# Side-chain requirements for a minibinder against a Parcubacteria endonuclease

The site on this endonuclease, from an unclassified Parcubacteria group bacterium, mixes lysines and arginines with an exposed tyrosine. A binder must accommodate positive charge alongside an aromatic ring and the hydrocarbon stems of those basic side chains.

Target sequence, possibly a single domain: MYTVYIIQSVQDNSYYIGQTKNLEKRMAEHNRGLNRSTKSRGPWKLVYQREFSTRKESYKEEQRLKSFKKRSSLERIIHSGVEK

Starting minibinder, 94 residues: QLKKFKKKLRRGFYLFIFELLEGFPDADDFLDSIYNSEVELEEKIERAFQFLKDKGYDKALKIAYDWFKEAVSKDLSMAELDKLGEEYVKKLKQ

All structures are models, and every binding effect is predicted from them rather than measured. Each round applies one or two substitutions to the template, the best design so far.

## Helix 1 and the target's K56 and Y59

Round 1 combines L15E and E19M in binder helix 1, and predicted binding is weaker. L15 rests against target K56, Y59 and K60, whereas glutamate reaches only Y59. M19 still touches K56 but cannot form E19's salt bridge. Other contacts also lapse, including the bridge from binder D82 to K60. Either substitution could be responsible.

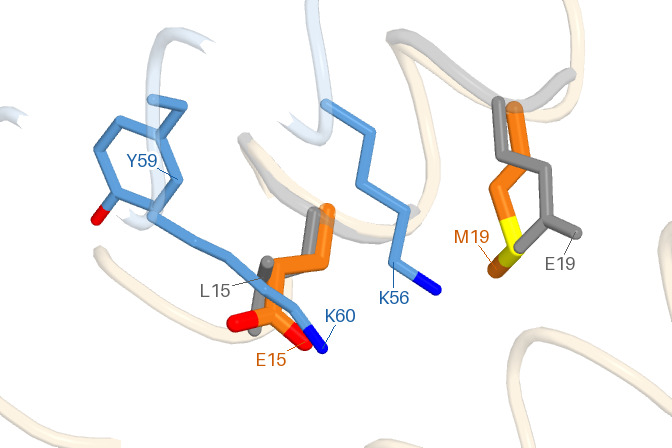
L15E and E19M near target K56, Y59 and K60, with old side chains gray, new ones orange and target residues blue. The close-ups each come from a single predicted structure, whose polar contacts are dashed; some don't hold up in repeat predictions, and the text doesn't count them.

In round 2, F18V sends computed binding sharply down. The phenylalanine lies against target R55, K56 and Y59, a surface valine is probably too short to span. The variant cannot be placed reliably on the target.

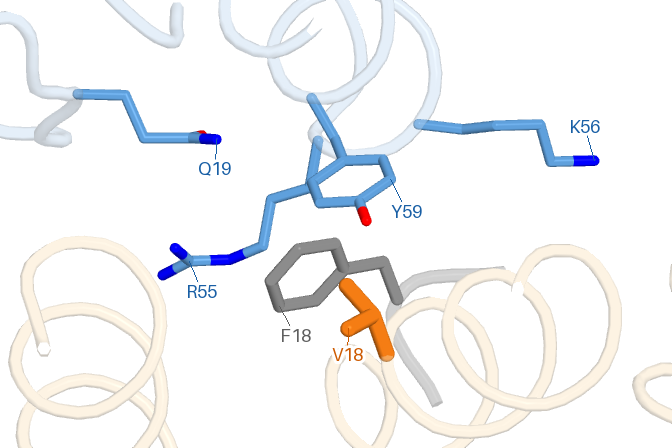
F18V with target Q19, R55, K56 and Y59.

F18K, in round 3, is predicted to be severely damaging, again without a dependable binding geometry. Lysine is longer than valine but brings positive charge toward R55 and K56. Both results suggest a need for a large nonpolar side chain here.

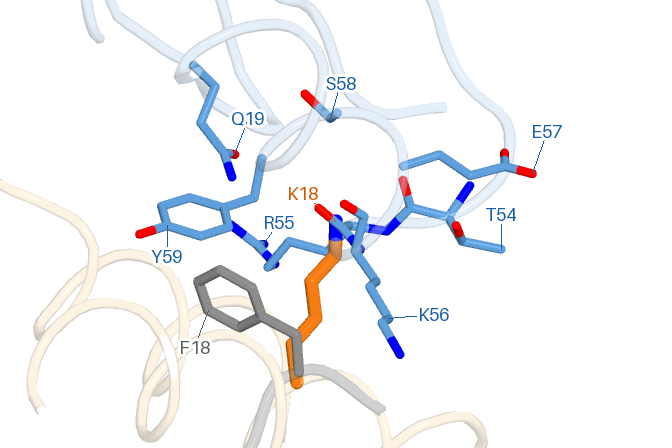
F18K laid onto the earlier design's pose, near target R55, K56 and Y59.

## Helix 2 and the target's R26 and R55

With N36H in round 4, the modelled interaction gets stronger. Asparagine hydrogen-bonds to target R26; histidine instead bonds to the backbone of target Q19 and lies against T20 and R26. Its ring plausibly adds contact area while retaining hydrogen-bonding ability. N36H enters the template.

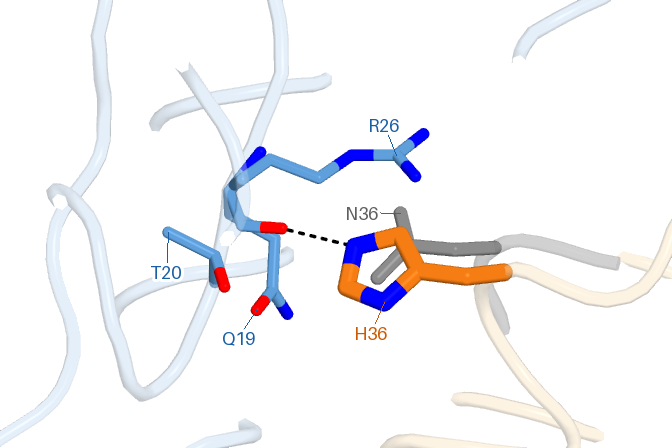
N36H with target Q19, T20 and R26.

Round 5 pairs L31D with D32Y, and the result is expected to be a much weaker binder. In the template, binder L31 leans on target R55, while D32 forms a salt bridge with it and touches K21. The variant has no credible docked structure, so the loss of the leucine cannot be separated from the loss of the bridge.

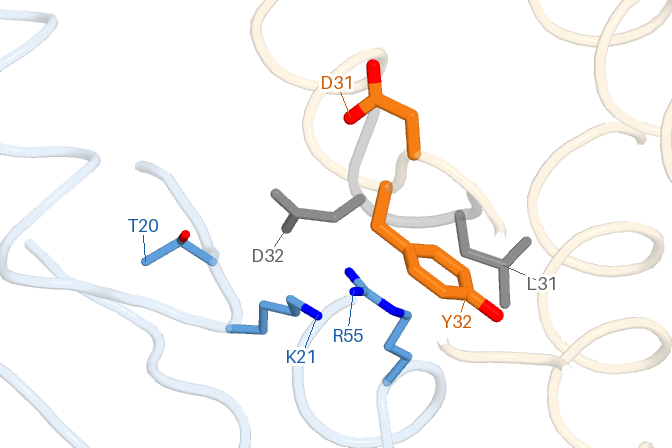
L31D and D32Y laid onto the earlier design's pose, near target T20, K21 and R55.

L31V is predicted to be tolerated in round 6. Valine keeps the contact with R55, suggesting that a smaller hydrophobic group suffices. With no clear gain, the template retains leucine.

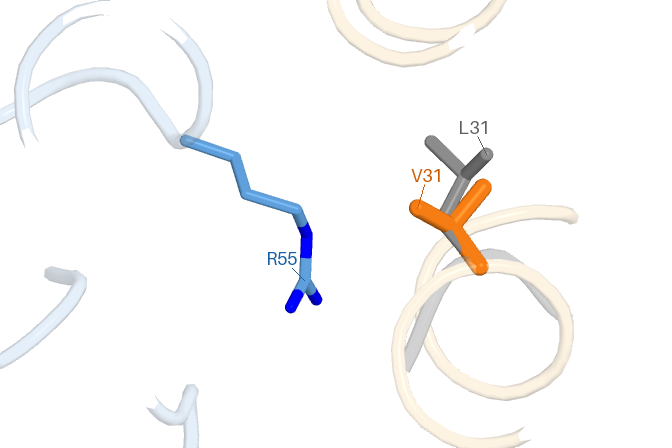
L31V beside target R55.

Round 7 tests L31N, and computed binding goes down. Asparagine also touches R55, but the backbone hydrogen bond between binder D28 and R55 disappears, as does a salt bridge from binder E38 to target R36. Since the smaller valine is accepted, polarity is a likelier cause than size.

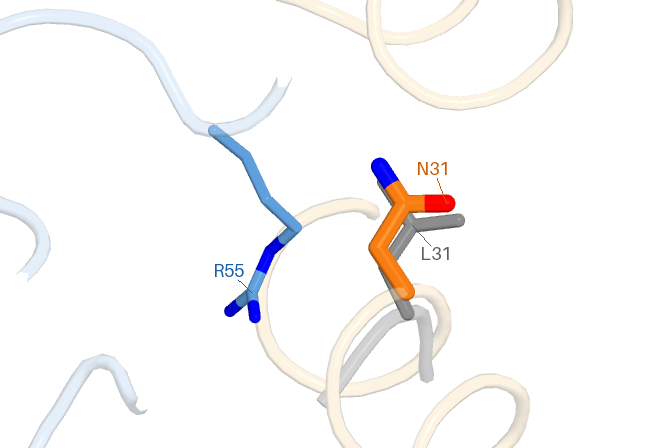
L31N beside target R55.

## Along the target's Y59, T54 and K60

Y14W, in helix 1, is predicted to be advantageous in round 8. Both residues stack or lean against target Y59, so the gain involves no new partner; the broader indole may simply cover the tyrosine better. W14 is carried forward.

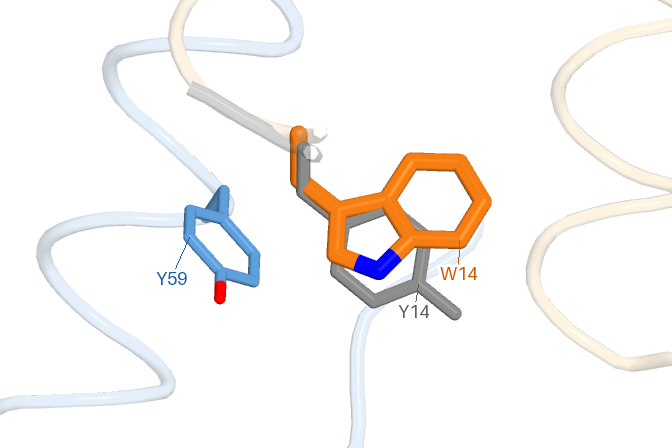
Y14W beside target Y59.

Round 9 introduces R11V in helix 1 and D29N in helix 2, leaving predicted binding essentially unchanged. Binder R11 only grazes target Y59 and Q63, whereas valine settles against Y59. At binder position 29, a salt bridge to target K21 becomes a hydrogen bond. A gain and a loss may cancel, or both may be minor. Neither substitution is adopted here.

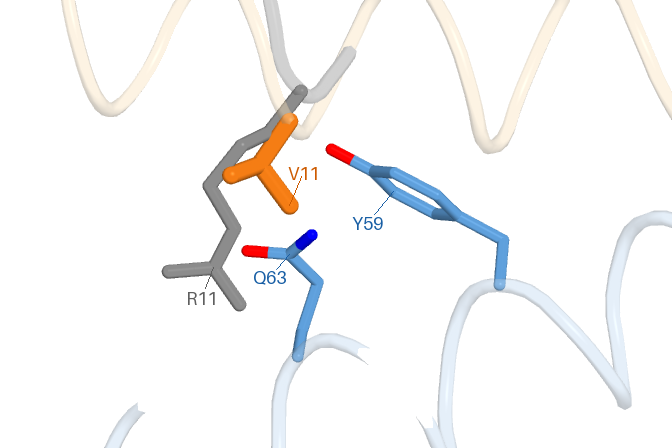
R11V with target Y59 and Q63.

The modelled interaction gets weaker with W14Y and E22R in round 10. Both positions keep their target partners, Y59 and T54 respectively, but the salt bridge from binder E19 to K56 is lost. Undoing round 8 could explain the decline by itself, so any cost of placing arginine near this basic surface remains uncertain.

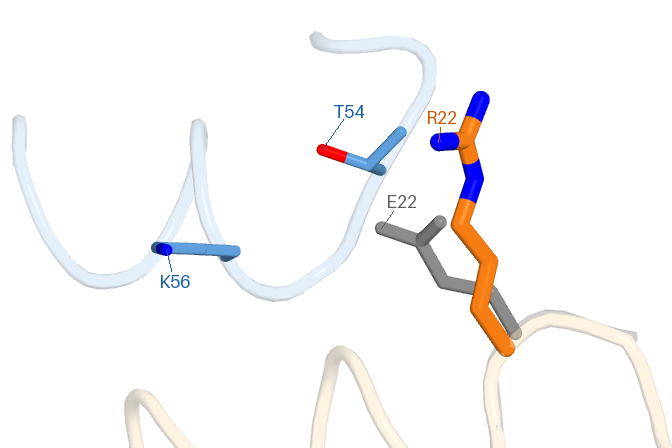
E22R with target T54 and K56.

Round 11 makes L15H, and predicted binding is far weaker. Like the earlier glutamate, histidine keeps Y59 but loses K56 and K60. Binder D82, in helix 5, loses its bridges to both lysines, and L31 leaves R55. The polar ring seems a poor match for the lysine stems, with effects that spread across the interface.

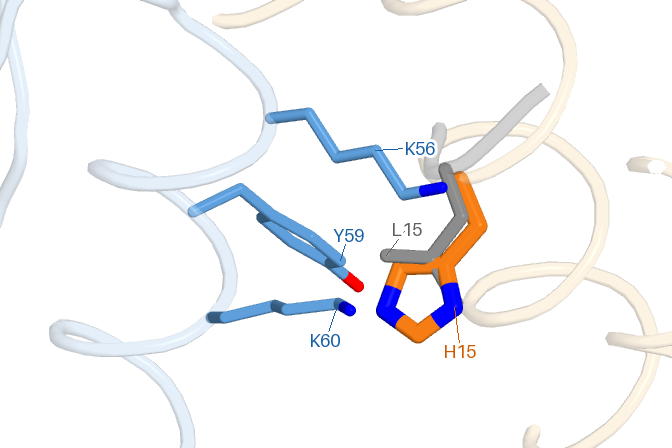
L15H with target K56, Y59 and K60.

Computed binding falls with E22T in round 12. Glutamate reaches target T54, while the shorter threonine has no persistent partner. The binder's D28 backbone bond and L31 contact with R55 also vanish, so position 22 may help seat the neighboring helix.

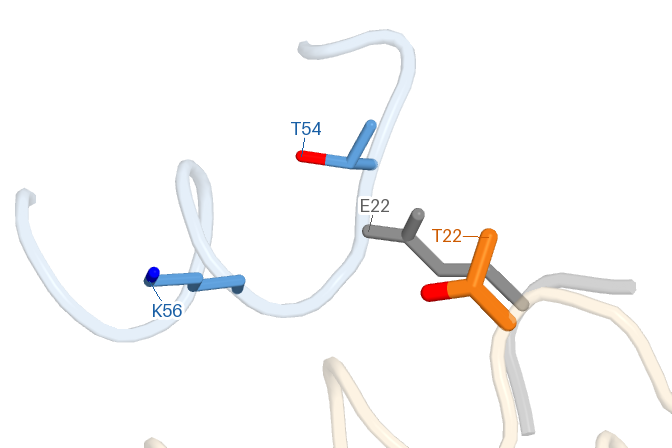
E22T with target T54 and K56.

## The target's T20–K21 segment

Round 13 combines R11V with D32E and yields a design expected to be a stronger binder. V11 again meets Y59. Like the aspartate, E32 bridges to R55, touches K21 and bonds to its backbone, but it also contacts and hydrogen-bonds to target T20. The extra methylene plausibly provides that reach. Round 9 makes D32E the likelier contributor, although neither substitution is tested alone. Both join the template.

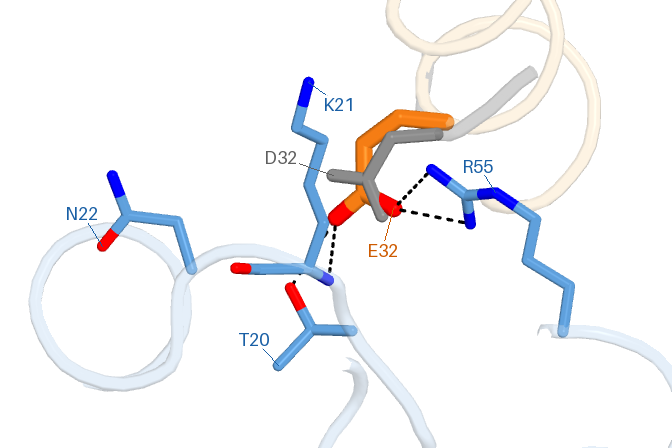
D32E with target T20, K21, N22 and R55.

## Helix 1 packing and the loop after helix 2

L15Y, in round 14, leaves computed binding about level. Tyrosine preserves leucine's contacts with K56, Y59 and K60, where glutamate and histidine keep only Y59. A ring is thus acceptable, apparently provided it offers enough nonpolar surface. The template keeps L15.

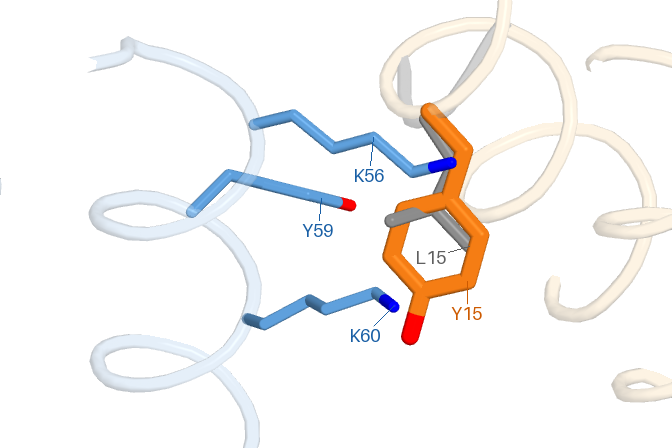
L15Y with target K56, Y59 and K60.

In round 15, W14V is predicted to be damaging. Valine still touches Y59, and some contacts appear elsewhere, including one between binder V11 and target Q63. However, binder D28 loses its hydrogen bond to target Y2 and its packing against Y2 and K21. The smaller side chain may let the binder shift, consistent with a preference for bulk at position 14.

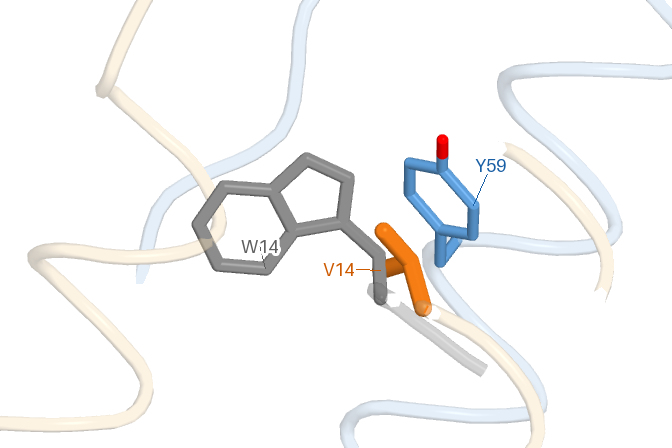
W14V beside target Y59.

Round 16 shortens a binder loop residue with E38D, and the modelled interaction holds roughly steady. Aspartate stays against target R36 but gives up the hydrogen bond to its backbone, which therefore appears dispensable. E38 remains in the template.

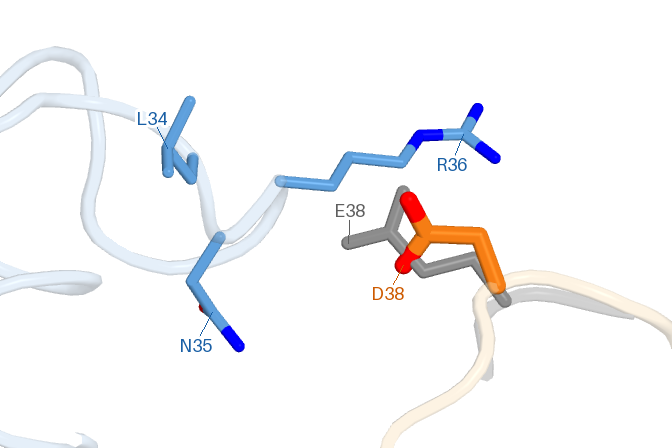
E38D with target L34, N35 and R36.

## What the target asks of a binder

The best design carries R11V, Y14W, D32E and N36H. Its modelled interface is well defined, and its predicted binding is much stronger than that of the starting design.

Final sequence: QLKKFKKKLRVGFWLFIFELLEGFPDADDFLESIYHSEVELEEKIERAFQFLKDKGYDKALKIAYDWFKEAVSKDLSMAELDKLGEEYVKKLKQ

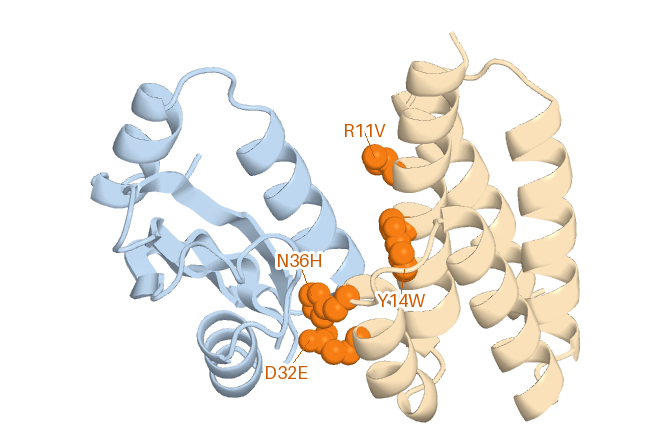
The final complex, with the target pale blue, the binder pale orange and side chains that differ from the start as orange spheres.

The predictions favor a largely nonpolar core against target R55, K56, Y59 and K60. On the binder, that means phenylalanine at 18, leucine or tyrosine at 15, tryptophan at 14, and leucine or valine at 31. Valine at 11 is compatible, though its own contribution is unresolved.

Around this core, the models favor polar side chains with sufficient reach: histidine at 36 for target Q19 and R26, glutamate at 22 for T54, and probably glutamate at 32 for T20, K21 and R55. Binder E19, D28, D29, D82 and E86 supply further salt bridges, and Y35 contacts target Q19, Y59 and E62, but none of these is tested alone. Position 38 accepts either acid.

The predictions argue against valine or lysine at 18, histidine at 15, asparagine at 31, valine at 14 and threonine at 22. Despite the site's positive charge, both variants that put an acid in the core are predicted to bind more weakly, although each also carries a second substitution.